# Mutations in a minibinder against a Schleiferilactobacillus DUF4123 protein

The binder covers a surface made largely of loops, bordered by strand and helix, on a DUF4123 domain-containing protein from Schleiferilactobacillus. All structures and binding effects described here are predictions from computer-built interfaces, not measurements.

Target sequence, possibly a single domain of the protein: MTTLITVLGSAEYLHSKQANLPASRLLVPWHDDGDALLYSVTNRTLPQFSAAAYFSETNRLGIFGLDDFYHFWYLHFKRTDNALFNNALTPAFLQNILNQTGAAGLWLGQSATEKRAWLMILAVQEPPLAGGHLRDQAPAQMQDYIERSRHSLSGFFAHVYITEEKANAIRSTGEPAAPTA

Starting binder, 73 residues: HINIENVILLLKEIEKLMKFLKGGEAVFGAYPDDDEYAGKIKYNNKPIFVYEKKLDDVLKKAIKEIEKLIKEQ

Co-folded model of the target and the binder:
Amino acid sequence: MTTLITVLGSAEYLHSKQANLPASRLLVPWHDDGDALLYSVTNRTLPQFSAAAYFSETNRLGIFGLDDFYHFWYLHFKRTDNALFNNALTPAFLQNILNQTGAAGLWLGQSATEKRAWLMILAVQEPPLAGGHLRDQAPAQMQDYIERSRHSLSGFFAHVYITEEKANAIRSTGEPAAPTA
Amino acid sequence: HINIENVILLLKEIEKLMKFLKGGEAVFGAYPDDDEYAGKIKYNNKPIFVYEKKLDDVLKKAIKEIEKLIKEQ
């Protein structure tokens, strides 16, 4: 069973945690503000970390490149919406999300501690459009699940990350940061 | 059925207990289409979710979770 571990914090704090998370990688928000995200993917039982979130992989498609933009979609559902979403997770549905968003890769996992919570990660080679969101390019069915998630107590959240190395390269070239949402 | 006086007492108890969890949050809501109430207690960046058909049961369950967090502090 493959598990994704995520830890949020400052880049300095997360660097100190990398020794405790084998094969971990640091992501920074596409905007210069906000917390960084440290992640690790493993297929073994993990030690408990007080600040970590754990997601059990349900599906993986395509390729996650080091220079990609990583769109993290946090989905929370009411009970009946969760049942519908879970039953809709076919290879064809997920491939359609990949195709219509233009993503090179798609990862989906379910929270280890809350079965009505999911994390979808889309790796996209193109930078996010100013004033737009990748979720607006998803299939209508996926957009409906996002809207259903907004009606849960915890709601829907989306964040865009890049690697720390990519962020440094962009700052060196003078490429402007995306507008804050 | 909702007993308003009992709900007020349970919410007051939650407010009192949450003062012992610095930086903690508690949020409650209804899912009427699912005939369900939900609660989320967040402390140290970890959410705990509670679900019940009756509001007072969600609040009682939330109180138990908050008390557990206080003892573990």

The binder faces the target with three strands and their connecting loops. Each variant is made from, and compared with, the best design so far, initially the starting binder.

1. Binder F49, on strand 3, rests against target H76, E114 and S154, while binder K60, on helix 2, has no lasting target contact. Does F49N with K60E make a better or a worse predicted binder? A worse one, so neither is kept. The variant cannot be placed reliably on the target. Losing the ring at 49 is a plausible cause, though the two mutations are not separated.

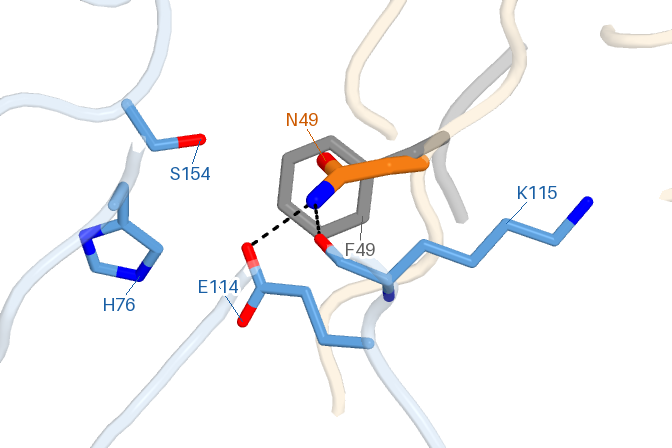
F49N beside target H76, E114 and S154, with the old side chain gray, the new one orange and target residues blue. Each close-up shows one of several predicted models, with close polar atoms joined by dashes; the text follows the consensus of the predictions, so the two can differ.

2. Binder Y31, on strand 1, lies against target K78 and S152 and hydrogen-bonds to the backbone of target L153; binder loop residue N44 grazes target S50. True or false: Y31F with N44D weakens predicted binding. True, by a large margin, and both are dropped. No dependable binding arrangement emerges. Phenylalanine lacks tyrosine's hydrogen-bonding hydroxyl, which may explain the loss, but the new charge at 44 could contribute.

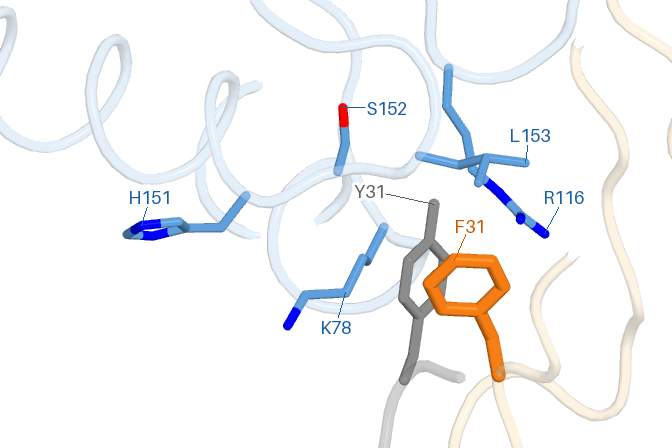
Y31F beside target K78, S152 and L153.

3. Binder K40, on strand 2, only brushes target L153 and S154. Is predicted binding impaired by K40L? Not at all; it is greatly enhanced, and this becomes the best design so far. L40 settles against both residues, and binder A38 gains contact with L153, although binder V27 and D34 stop packing against target L153 and T80, respectively. A nonpolar side chain probably suits the target leucine better than a charged one.

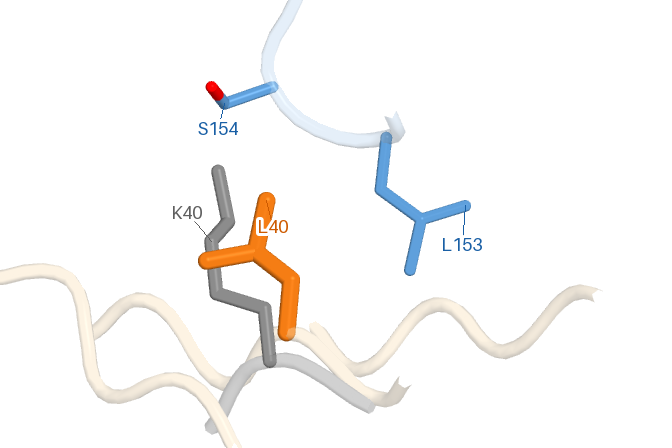
K40L beside target L153 and S154.

4. Binder loop residue D34 hydrogen-bonds with target R79 and T80, including their backbones, while binder L40 sits against target L153 and S154. Does D34Y with L40F strengthen the modelled hold on the target? No, it gets much weaker, so D34 and L40 stay. The variant's placement is uncertain. Tyrosine may disrupt aspartate's hydrogen bonds, phenylalanine may crowd L153, or both.

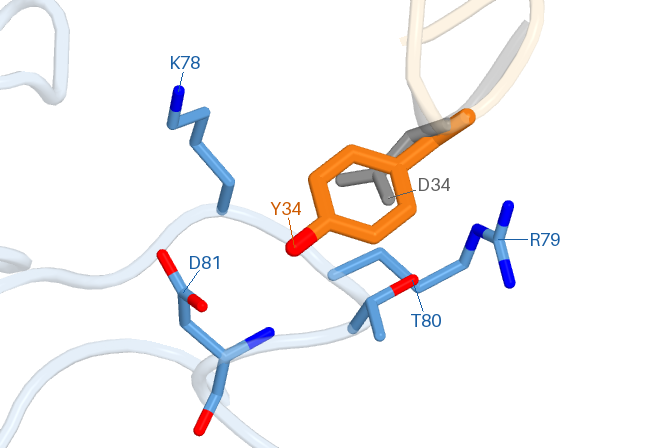
D34Y, laid onto the earlier design's pose, beside target R79 and T80.

5. Binder K46, on strand 3, makes only glancing contact with target S50. Is K46Q expected to give a better or a worse binder? Neither; it stays comparable and is not carried forward. Q46 hydrogen-bonds to the backbones of target A51 and A52 and leans on A51. These added contacts bring no clear benefit, perhaps because the bonds merely replace ones made with water.

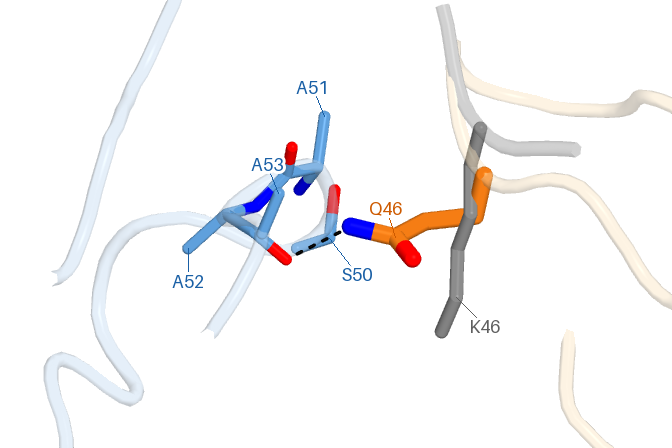
K46Q beside target S50, A51 and A52.

6. On strand 2, binder E36 forms a salt bridge with target R116, and binder L40 contacts target L153 and S154. True or false: E36G with L40F makes a weaker binder in the model. True, far weaker, and both are discarded. No trustworthy complex results. Glycine removes the salt bridge and may loosen the strand. L40F is also suspect, being shared with variant 4, but neither variant isolates it.

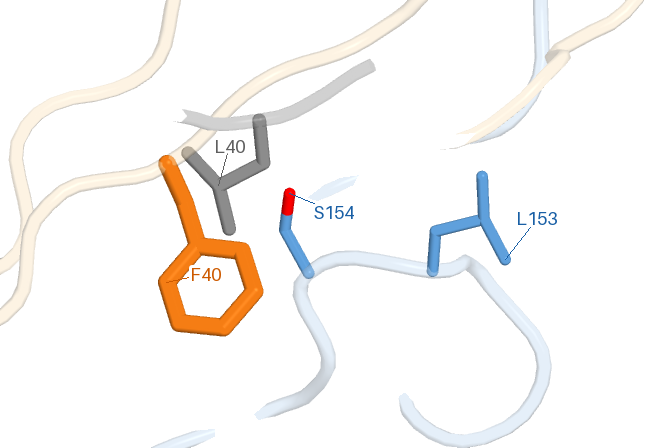
L40F beside target L153 and S154.

7. Binder F49 lies against target H76, E114 and S154. Is computed binding impaired by F49H? No, it is preserved, though the best design so far keeps F49. Histidine retains contact with E114 and hydrogen-bonds to S154. Its polar ring may trade some packing for that bond, whereas the asparagine in variant 1 has no ring to offer.

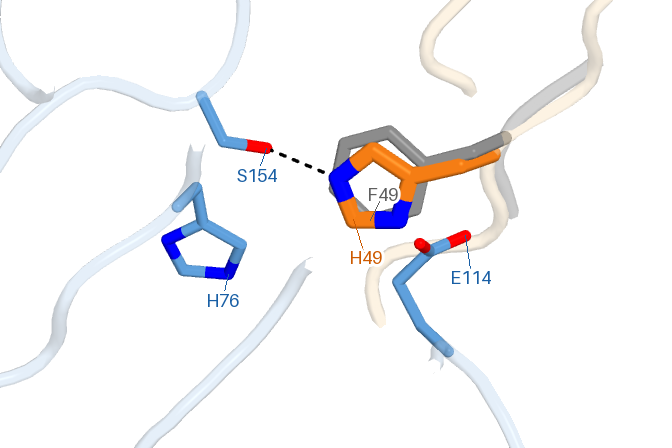
F49H beside target H76, E114 and S154.

8. Binder A38, on strand 2, nestles against target L153. Does A38K strengthen predicted binding? No, it gets far weaker, and alanine stays. With no reliable bound structure, the reason is an inference: a long, charged lysine probably fits poorly where a methyl group meets the target leucine.

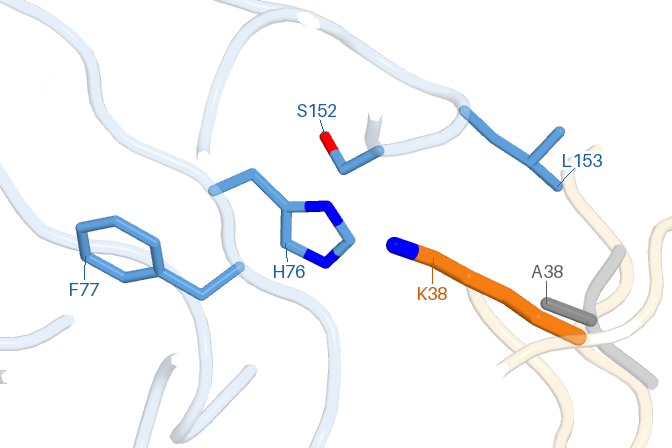
A38K, laid onto the earlier design's pose, beside target H76, F77, S152 and L153.

9. Binder G39, also on strand 2, scarcely reaches target L153. Does G39W make a better or a worse predicted binder? A much worse one, so glycine remains. The model finds no convincing placement. Tryptophan's bulk may clash with the target or disturb the binder's own fold; the slight original contact does not tell us which.

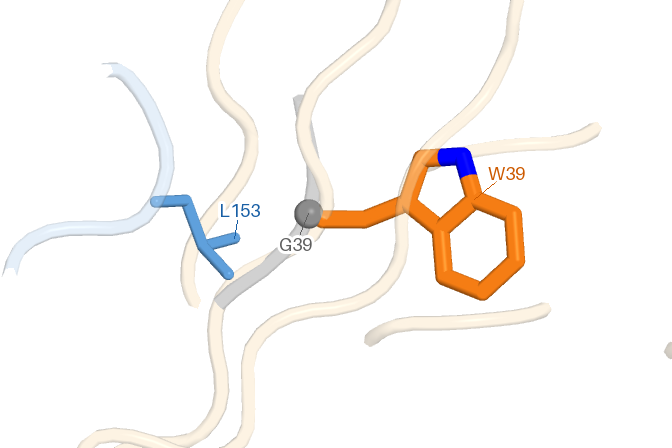
G39W, laid onto the earlier design's pose, beside target L153.

10. Binder Y31 now rests against target K78, S152 and L153, still hydrogen-bonding to the L153 backbone. True or false: Y31M is expected to weaken binding. True, and greatly, so tyrosine is retained. New contacts cannot be assigned with confidence. This single mutation suggests that a flexible nonpolar chain cannot stand in for tyrosine's ring and hydroxyl.

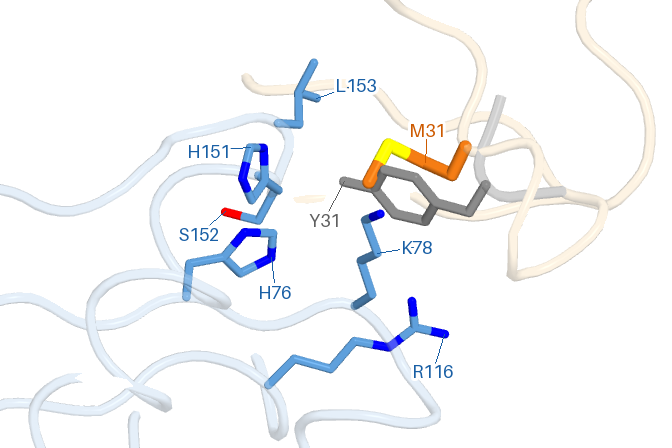
Y31M beside target K78, S152 and L153.

11. On strand 3, binder P47 has no persistent target contact, while binder F49 meets target H76, E114 and S154. Is predicted binding impaired by P47E with F49H? No, it is enhanced, and both join K40L in the best design so far. E47 hydrogen-bonds to S154; H49 bonds to H76 and S154 and lies against H76 and E114. Since F49H alone changes little, P47E appears to supply the gain, either by itself or in cooperation with histidine. Replacing proline may also favor the strand.

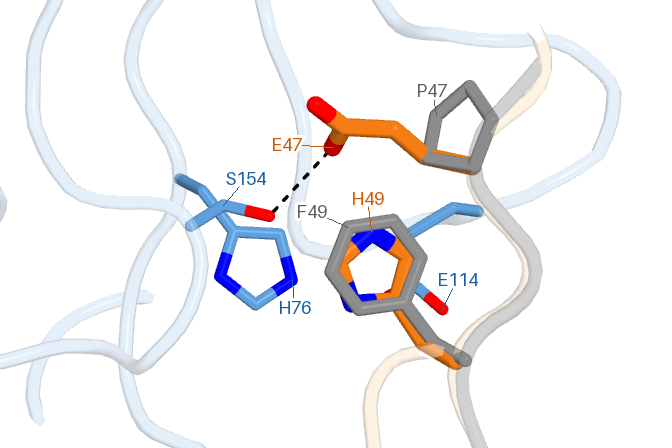
P47E and F49H beside target H76, E114 and S154.

12. Binder Y31 contacts target K78, S152 and L153, and binder H49 contacts target H76, E114 and S154. Does Y31E with H49F strengthen the computed hold on the target? No, it becomes far weaker, and neither is adopted. The bound arrangement is unresolved. Phenylalanine serves at 49 in earlier designs, so losing tyrosine is the likelier cause, though this pair does not prove it.

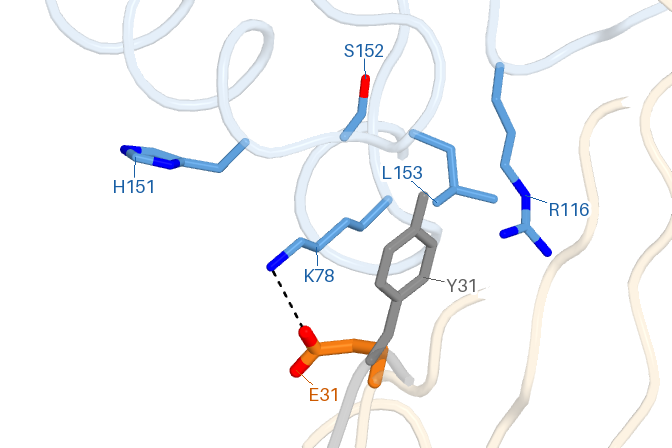
Y31E beside target K78, R116, S152 and L153.

13. Binder Y31 sits against target K78, S152 and L153 and bonds to the L153 backbone. Does Y31D give a better or a worse modelled binder? A far worse one, and it is set aside. No well-defined complex forms in the model. Aspartate might seem suited to the positive K78, but it is probably too short to reproduce tyrosine's packing and backbone bond.

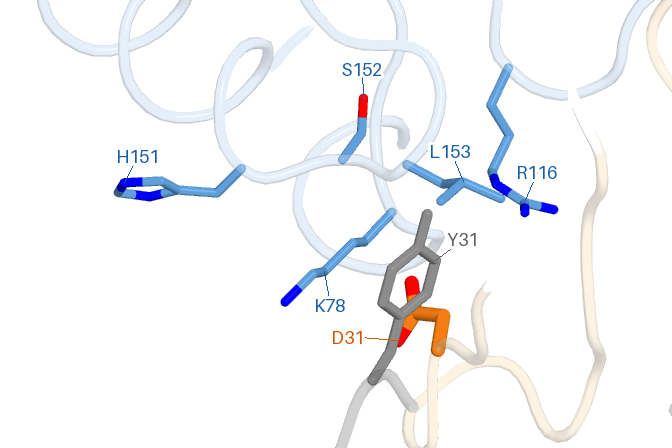
Y31D beside target K78, S152 and L153.

14. In a binder loop, N44 lightly touches target S50 and A51, and N45 skims target L8, D35 and A51. True or false: N44T with N45Y weakens predicted binding. False, it becomes stronger, and both enter the best design so far. T44 has no steady partner on the target, while Y45 lies against L8 and D35 and hydrogen-bonds to D35. Tyrosine's longer reach plausibly explains the gain, although neither mutation is tested alone.

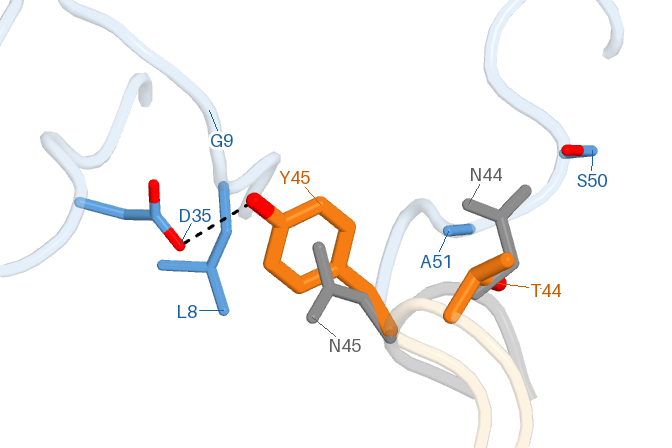
N44T and N45Y beside target L8, D35, S50 and A51.

15. With that loop changed, binder Y31 keeps its contacts with target K78, S152 and L153, including the backbone bond. Is predicted binding impaired by Y31D in this setting? Yes, severely, and tyrosine stays. Again the binder has no reliable placement, suggesting that the added loop contacts cannot make up for losing Y31.

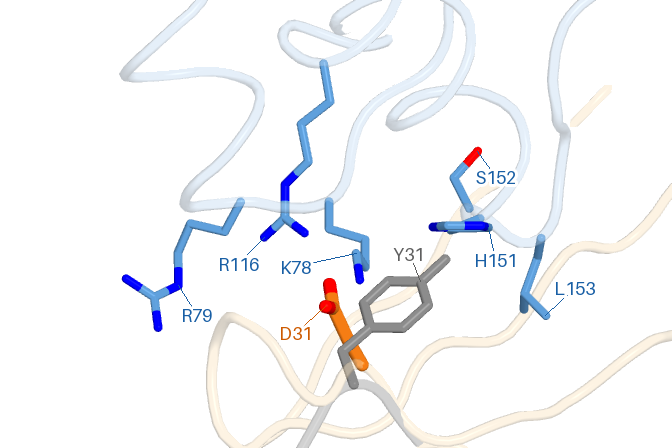
Y31D, laid onto the earlier design's pose, beside target K78, S152 and L153.

The best design overall is variant 14, which carries K40L, N44T, N45Y, P47E and F49H. Its interface is modelled with confidence, and it is predicted to bind far better than the starting binder.

Final sequence: HINIENVILLLKEIEKLMKFLKGGEAVFGAYPDDDEYAGLIKYTYKEIHVYEKKLDDVLKKAIKEIEKLIKEQ

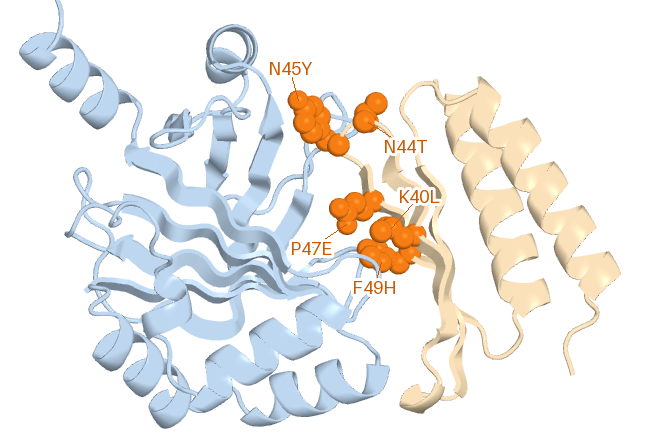
The whole final complex, with the target pale blue, the binder pale orange and side chains that differ from the start as orange spheres.

The predictions favor a binder that fits closely around target L153. Binder position 31 calls for tyrosine, which combines packing with a hydrogen bond to the target backbone. Small alanine at 38 and nonpolar leucine at 40 complete this patch, with glycine between them.

Around it, the favored design pairs polar groups with specific partners. Binder D34 hydrogen-bonds to target R79 and T80, binder E36 forms salt bridges with target R79 and R116, and binder Y51 lies against target E114 and R116, bonding to E114. Glutamate at binder 47 and histidine at 49 together engage target S154, while tyrosine at binder 45, introduced with threonine at 44, reaches target L8 and D35.

The predictions argue most directly against replacing binder Y31, putting a long charged chain at 38 or adding a bulky ring at 39. Paired mutations also caution, less conclusively, against losing the acids at 34 and 36, enlarging L40 to phenylalanine or removing the ring at 49. Extra hydrogen bonds alone, as with K46Q, need not improve predicted binding.